# Mutating a minibinder against a bacterial DUF4242 domain-containing protein

The target is a bacterial DUF4242 domain-containing protein.

Target sequence: MFVAVEHTIQDPEAFWAKAGEIVPNLPAHVKLHQCFPNKNGTRGICIWEGESVRAIQSYLDGQVGHVSSNEYFEVENKDSIALPSGITSSARSGRTSDDTTGRRAPGASAPPA

Starting binder sequence: SSEEEEEEAAREVLGVSSEEIMAMSDEERERFVERLVRVGRRRVGNSDVARLMRRILEDPDMLGNRPLIVFLVNLLRAQ

The predicted pose of the binder on its target:
Amino acid sequence: MFVAVEHTIQDPEAFWAKAGEIVPNLPAHVKLHQCFPNKNGTRGICIWEGESVRAIQSYLDGQVGHVSSNEYFEVENKDSIALPSGITSSARSGRTSDDTTGRRAPGASAPPA
Amino acid sequence: SSEEEEEEAAREVLGVSSEEIMAMSDEERERFVERLVRVGRRRVGNSDVARLMRRILEDPDMLGNRPLIVFLVNLLRAQ
């Protein structure tokens, strides 16, 4: 299920630093789909996926509740509402410069080699 | 009537694709946002989601974010 979160951020530096720490290390049942900050980072709208509104609220308030005030609402992903379609960075093709497109998958070591 | 005009305005706004929104110039975005705000104020109900949408639509600093505009259009389509 999907949860919209409205952040009012009292400490933007601490909030966004913590967000950068937690997003790469989310629990398996928690996903961040969208993040829409304002220009100065004092407000944000994010779309999360999880088991329930309360589960997302418990997790996020535990992580950033000391530097933000957050409101939580269930949203349906009808017609891909939670994931805006057609928004793709053209930079995906640019990954070839670091050899990521012609690369071995990270988890696929080359056993024969 | 104003109801017919509002429905036509909504159809026009909600017919703009995600790709078109992302490609707008700043001036095009500002004009589109003005139409989106009028349409959104009339289409959202009184649910928690509608209150969220209304608060976003009242804050011009949020509406500079084109992916957020796409999200709002998709949300309004589902209403």

Every structure here is a computed model of target and binder, and every binding outcome is a prediction rather than a measurement.

## Ser18 to Arg, Asn65 to Ser

Q: The binder's Ser18 grazes target Gly86, and its loop residue Asn65 brushes target Phe36 and Pro37. Is changing them to Arg and Ser harmful or helpful?

A: Harmful, by prediction, so the starting design remains the running best. The mutant cannot be placed reliably on the target, and such light original contacts do not explain why.

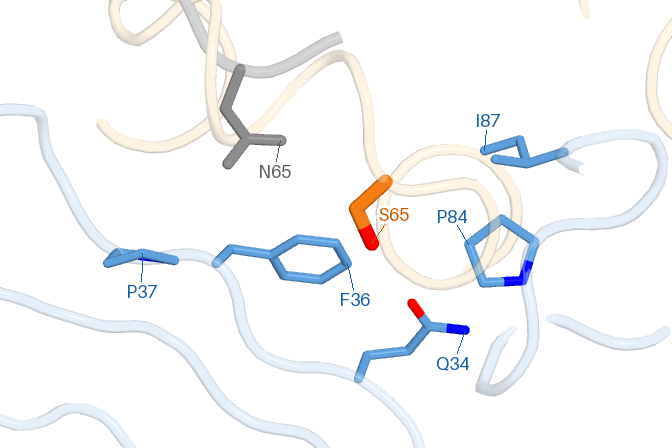
Binder Asn65 to Ser near target Phe36 and Pro37, with the old side chain gray, the new one orange and target residues blue. Dashes in these pictures mark polar contacts in a single prediction; the text follows the consensus of the predictions, so the two can differ.

## Leu52 to Tyr, Phe71 to Ile, Ala78 to Asn

Q: Binder Leu52 rests against target Phe73, binder Phe71 against target Phe36 and Ile47, and binder Ala78 against target Ile81. Are Tyr, Ile and Asn, respectively, worth trying?

A: Probably not; binding is predicted to fall. No dependable complex emerges. Three nonpolar contacts change shape or polarity together, and any could be responsible.

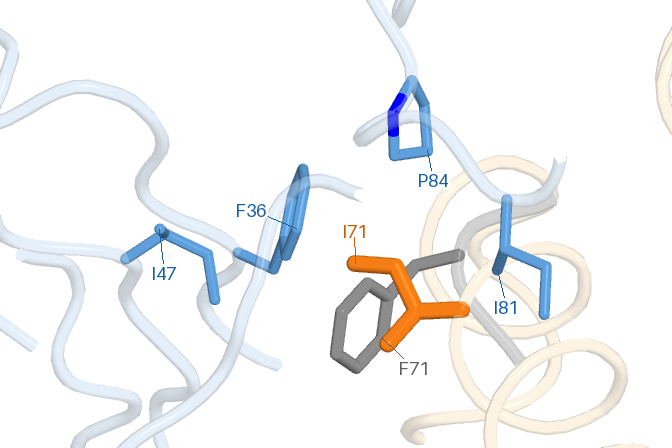
Binder Phe71 to Ile, with target Phe36, Ile47 and Ile81.

## Met22 to Phe, Asp48 to Tyr, Arg55 to Asn

Q: Binder Met22 has no lasting contact, Asp48 touches target Phe73, and Arg55 forms salt bridges with target Glu6 and Glu71, close to target Arg43. Is the Phe22, Tyr48, Asn55 mutant worth synthesizing for tighter binding?

A: No, it is expected to bind worse. Its placement is uncertain. Short, neutral Asn cannot form salt bridges, a plausible cost, though the added aromatics may also matter.

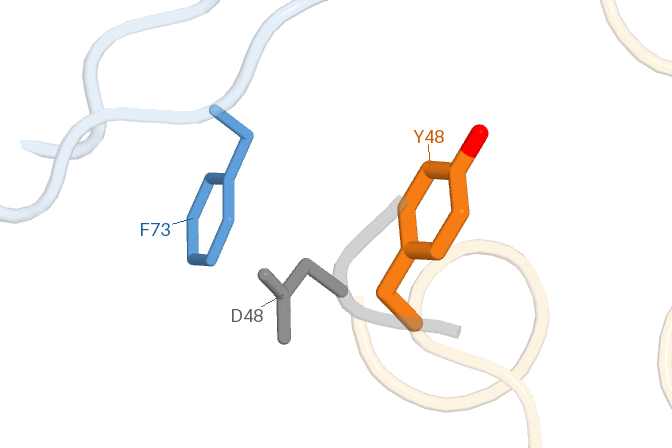
Binder Asp48 to Tyr beside target Phe73.

## Asp48 to Val, Phe71 to Met

Q: Binder Asp48 meets target Phe73 from a loop, and binder Phe71 meets target Phe36 and Ile47 from a helix. Do Val48 and Met71 hurt or help?

A: They hurt predicted binding, and the models settle on no clear arrangement. Flexible Met may be a poor substitute for a flat ring, but Val48 could share the blame.

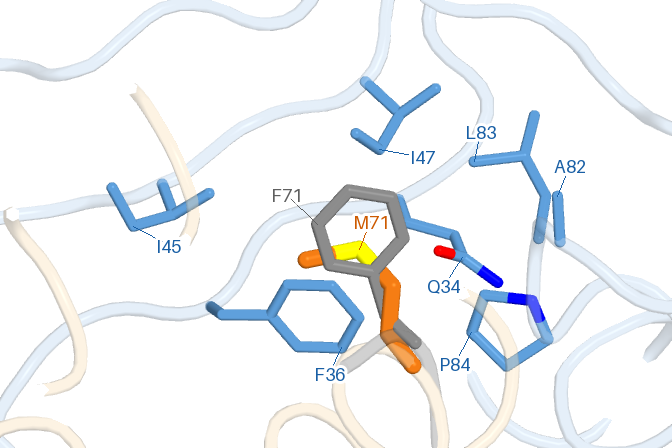
Binder Phe71 to Met, with target Phe36, Ile45 and Ile47.

## Leu52 to Ser, Asp59 to Ser

Q: Binder Leu52 lies against target Phe73, and binder Asp59 forms a salt bridge with target Arg43. Is Ser at both positions worth it?

A: Not for binding; no change is expected, and the starting design stays. Ser52 still touches Phe73, and Ser59 hydrogen-bonds to Arg43. Binder Val49 also reaches target Phe73, and binder Met62 reaches target Gly44. These contacts may offset the smaller side chains and lost charge.

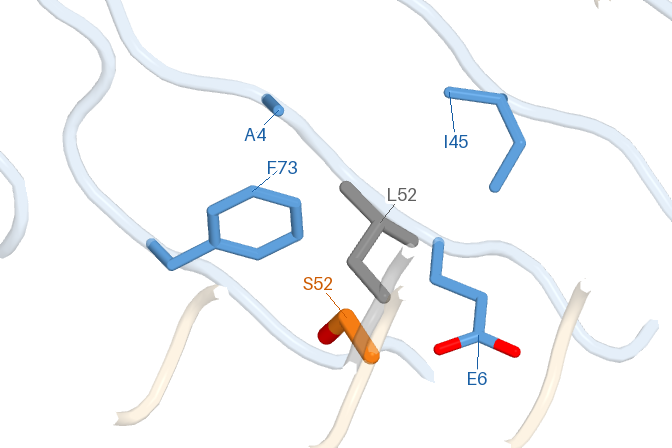
Binder Leu52 to Ser, with target Glu6, Ile45 and Phe73.

## Arg55 to Phe, Asp59 to Asn, Leu75 to Val

Q: Binder Arg55 pairs with target Glu6 and Glu71, binder Asp59 with target Arg43, and binder Leu75 contacts target Ile81. Should we synthesize the Phe55, Asn59, Val75 mutant?

A: No, it is predicted to bind worse. No trustworthy binding mode appears. Since neutral Ser59 was tolerated, losing Arg55 or shortening Leu75 seems likelier to matter than losing the charge at 59.

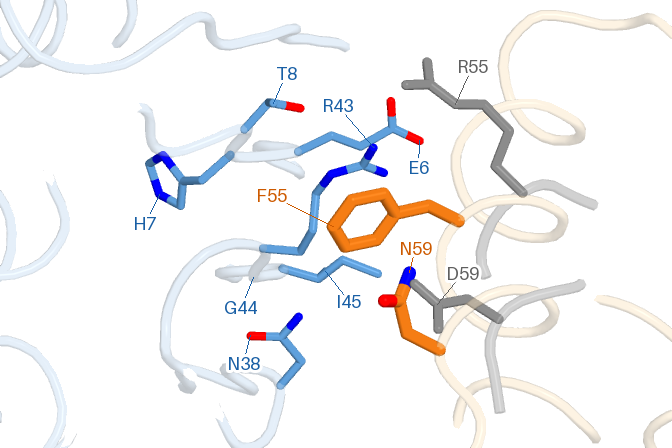
Binder Arg55 to Phe and Asp59 to Asn, with target Glu6, Arg43 and Ile45.

## Gly64 to Asn, Asn65 to His, Ala78 to Ser

Q: Binder Gly64 makes no regular contact, Asn65 skims target Phe36 and Pro37, and Ala78 sits against target Ile81. Are Asn64, His65 and Ser78 harmful or helpful?

A: Helpful, apparently, with a large predicted gain. This mutant becomes the running best, carrying all three mutations forward.

His65 lies against target Phe36 and hydrogen-bonds to the backbone of target Pro37. Asn64 grazes target Lys39, and Ser78 only brushes Ile81. Binder Phe71 trades target Phe36 for Val75, and binder Met62 gains target Gly44. Histidine offers both a ring and polar nitrogens, which plausibly suits an aromatic neighbor beside exposed backbone, but no mutation's share is isolated.

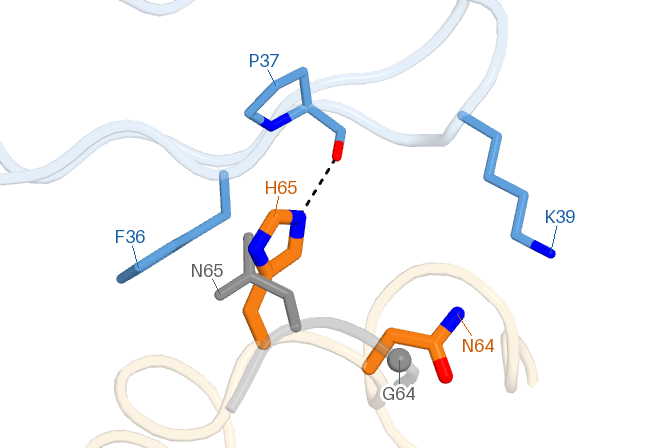
Binder Asn65 to His and Gly64 to Asn, with target Phe36, Pro37 and Lys39.

## Arg51 to Glu, Leu68 to Ala

Q: In the running best, Arg51 forms a salt bridge with target Glu71 and touches target Phe73, while Leu68 covers target Phe36 and Ile45. Are Glu51 and Ala68 worth a try?

A: Probably not; binding is predicted to fall sharply. The complex is poorly defined. Glu51 would face a like charge, and Ala68 would leave hydrophobic surface uncovered; either could be costly.

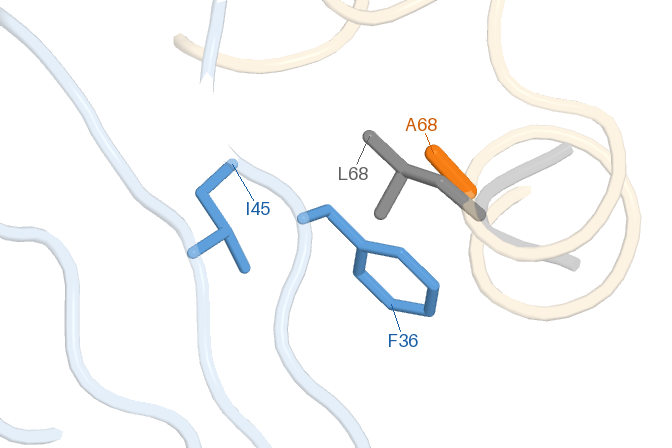
Binder Leu68 to Ala, with target Phe36 and Ile45.

## Asp61 to Asn, Phe71 to Tyr

Q: Binder Asp61 touches target Asn38 and Lys39, hydrogen-bonding to the latter's backbone. Binder Phe71 sits among target Ile47, Val75 and Ile81. Is the Asn61, Tyr71 mutant worth making?

A: No, it is expected to bind far worse. The models give it no convincing position. Tyr may push a hydroxyl into a greasy patch, and Asn removes a negative charge near Lys39.

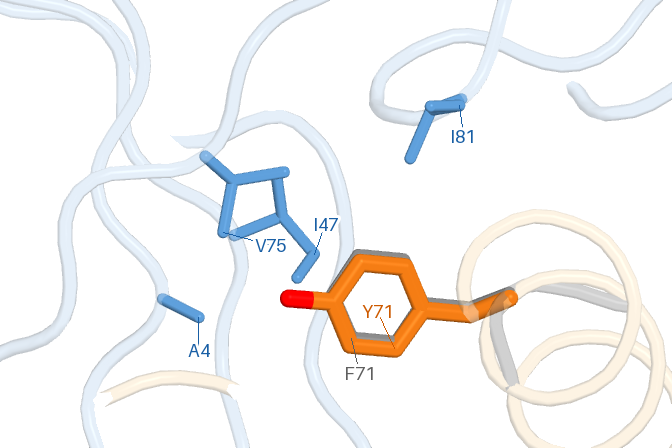
Binder Phe71 to Tyr, with target Ile47, Val75 and Ile81.

## Leu52 to Ile, Pro67 to Ser

Q: Binder Leu52 contacts target Glu6 and Phe73, and binder Pro67 contacts target Phe36 and Ile87. Are Ile52 and Ser67 harmful or helpful?

A: Very harmful, the prediction says. Both new residues keep the same partners, so the contacts do not explain it. Position 52 accepted Ser earlier, which casts some suspicion on losing proline's rigid, nonpolar ring, though Ile's branched shape could also fit poorly.

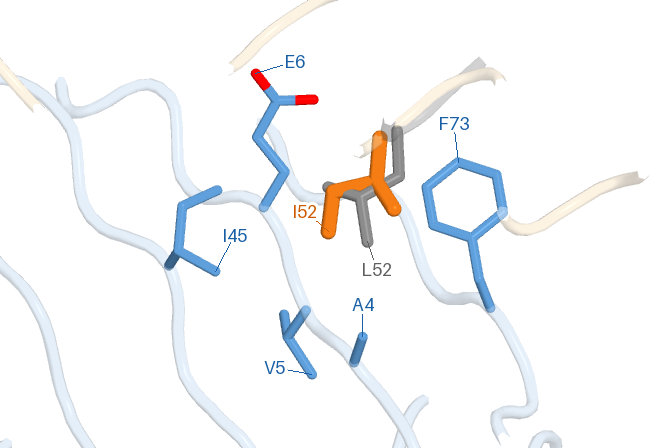
Binder Leu52 to Ile, with target Glu6, Ile45 and Phe73.

## Arg55 to Asn, His65 to Lys

Q: Binder Arg55 bridges target Glu6 and Glu71, while binder His65 engages target Phe36 and the Pro37 backbone. Are Asn55 and Lys65 worth it?

A: Probably not; a steep drop in binding is predicted. The binder finds no reliable seat. Losing the salt bridges, the ring against Phe36, or both could account for that.

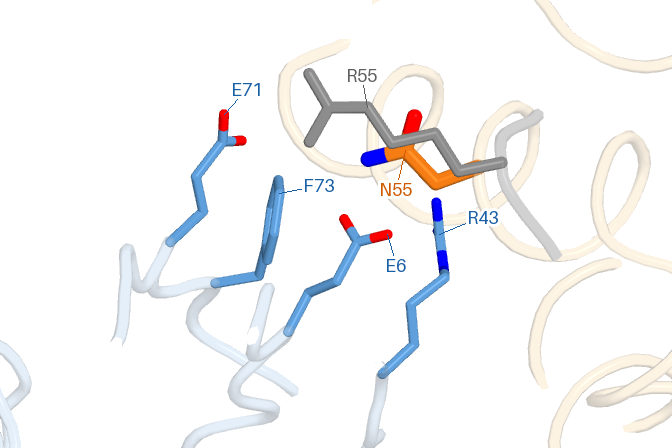
Binder Arg55 to Asn, with target Glu6, Arg43 and Glu71.

## Ser18 to Pro, Asp59 to His, Leu75 to Ile

Q: Binder Ser18 now has no persistent contact, Asp59 pairs with target Arg43, and Leu75 leans on target Ile81. Is the Pro18, His59, Ile75 mutant worth synthesizing?

A: No, its predicted binding is much weaker. Pro18 stays clear of the target, His59 touches Arg43 and hydrogen-bonds to it and target Glu6, and Ile75 only grazes Ile81.

The whole binder shifts. Its Pro67, Leu68 and Val70 lose target Ile87, Ile45 and Pro84, respectively, and its Glu58 approaches the like-charged target Glu6. New contacts, including binder Asp48 with target Val75 and binder Asp61 hydrogen-bonding to target Asn38, apparently cannot repay the lost packing.

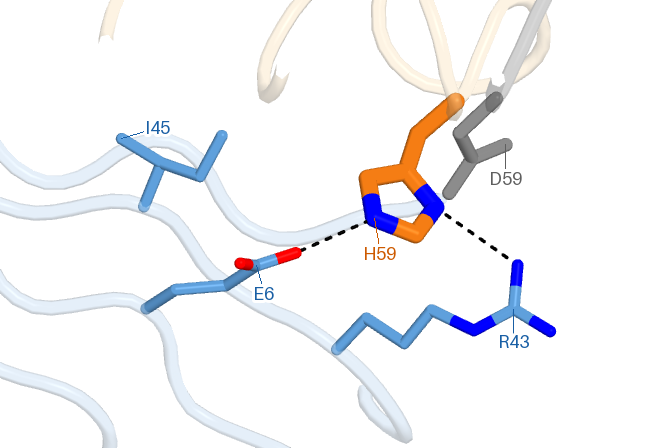
Binder Asp59 to His, with target Glu6, Arg43 and Ile45.

## Arg51 to Gln, Asn74 to Phe

Q: Binder Arg51 pairs with target Glu71 and touches target Phe73, and binder Asn74 meets target Ile81. Do Gln51 and Phe74 hurt or help?

A: Neither, apparently; predicted binding is about level, so the running best stands. Gln51 lets go of the target, while Phe74 contacts target Glu76 and Ile81. Binder Val49 gains target Phe73, binder Leu75 loses Ile81, and binder Arg55 nears the like-charged target Arg43. Either the Arg51 salt bridge is dispensable or the gains mask its loss.

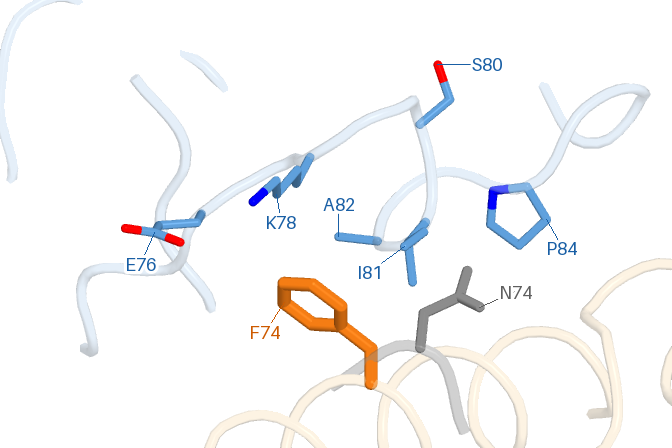
Binder Asn74 to Phe, with target Glu76, Ser80 and Ile81.

## Arg35 to Lys, Ser47 to Asp, His65 to Asn

Q: Binder Arg35 and Ser47 make no lasting target contact, while His65 holds target Phe36 and the Pro37 backbone. Are Lys35, Asp47 and Asn65 worth trying?

A: Probably not; binding is predicted to fall a long way. Lys35 and Asp47 stay off the target, and Asn65 keeps both interactions. However, binder Phe71 returns from target Val75 to Phe36, and binder Val70 loses target Pro84. The His ring may help position the neighboring helix, although indirect effects of the other mutations remain possible.

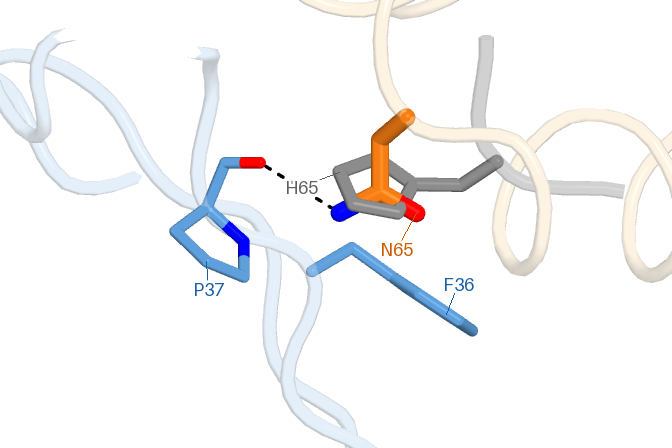
Binder His65 to Asn, with target Phe36 and Pro37.

## His65 to Leu, Phe71 to Tyr

Q: Binder His65 meets target Phe36 and Pro37, and binder Phe71 nestles among target Ile47, Val75 and Ile81. Would the Leu65, Tyr71 mutant be worth synthesizing?

A: No, it is expected to bind much worse. Where it sits is unresolved. Leu's side chain cannot hydrogen-bond, and Tyr again brings a hydroxyl to nonpolar surroundings, so both are suspects.

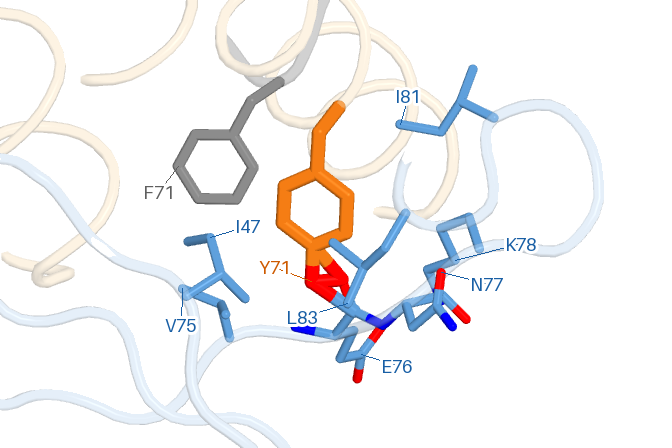
Binder Phe71 to Tyr, with target Ile47, Val75 and Ile81.

## Asp48 to Pro, Met62 to Tyr

Q: Binder Asp48 now just brushes target Phe73, and binder Met62 lies across target Phe36, Asn38, Gly44 and Ile45. Are Pro48 and Tyr62 harmful or helpful?

A: Helpful, apparently; predicted binding improves, and this mutant becomes the running best. Pro48 still only brushes Phe73. Tyr62 covers target Arg43, Gly44 and Ile45 and hydrogen-bonds to the Gly44 backbone. Binder Leu52 gains target Ile45 and binder Phe71 gains target Ala82, while binder Arg51 leaves Phe73.

Tyrosine's ring and hydroxyl plausibly suit this strand's mix of side chains and accessible backbone, though Pro48 may contribute by stiffening its loop.

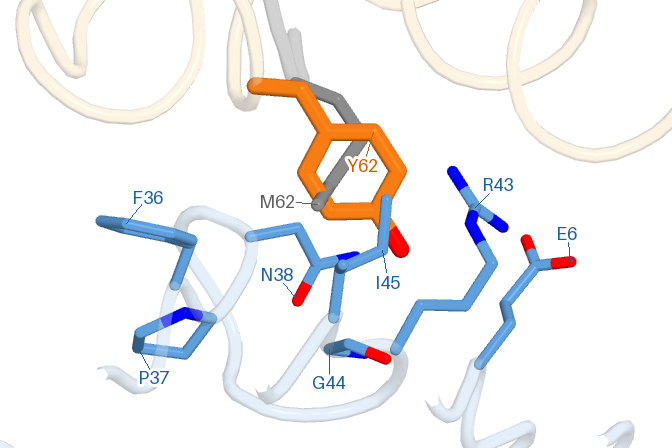
Binder Met62 to Tyr, with target Arg43, Gly44 and Ile45.

## What the target wants from a binder

The best design overall carries Asp48 to Pro, Met62 to Tyr, Gly64 to Asn, Asn65 to His and Ala78 to Ser. Its interface is modeled with confidence, and it is predicted to bind far better than the start.

Final binder sequence: SSEEEEEEAAREVLGVSSEEIMAMSDEERERFVERLVRVGRRRVGNSPVARLMRRILEDPDYLNHRPLIVFLVNLLRSQ

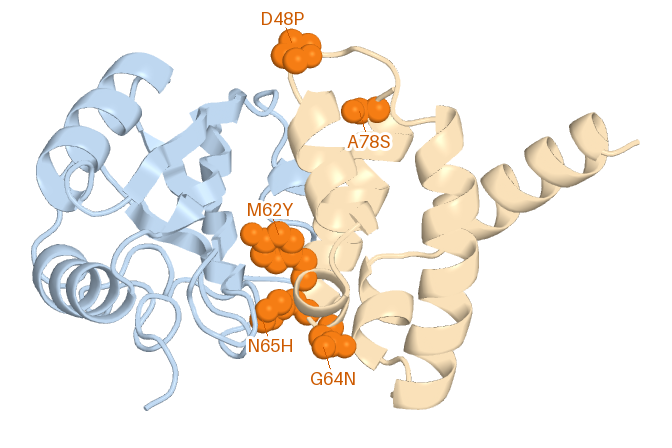
The whole final complex, with the target pale blue, the binder pale orange and side chains that differ from the start as orange spheres.

The predictions favor a hydrophobic center: binder Pro67 and Leu68 over target Phe36, Leu52, Ile56 and Leu68 against target Ile45, and Phe71 among target Ile47, Val75, Ile81 and Ala82. Beside it, they favor rings that also hydrogen-bond to the target's backbone, with binder His65 at Pro37 and binder Tyr62 at Gly44.

Among charged positions, they favor binder Arg55 facing target Glu6, and Asp61 beside target Lys39. The salt bridges from binder Arg51 to target Glu71 and from binder Asp59 to target Arg43 look more negotiable, since mutants with Gln51 or Ser59 held level.

Every mutation was tested in company, so individual verdicts are inferences. With that caution, the predictions argue against replacing binder Phe71, Arg55 or His65, trimming Leu68, swapping Pro67 for Ser, putting an acid opposite target Glu71, or gaining polar contacts at the expense of hydrophobic packing.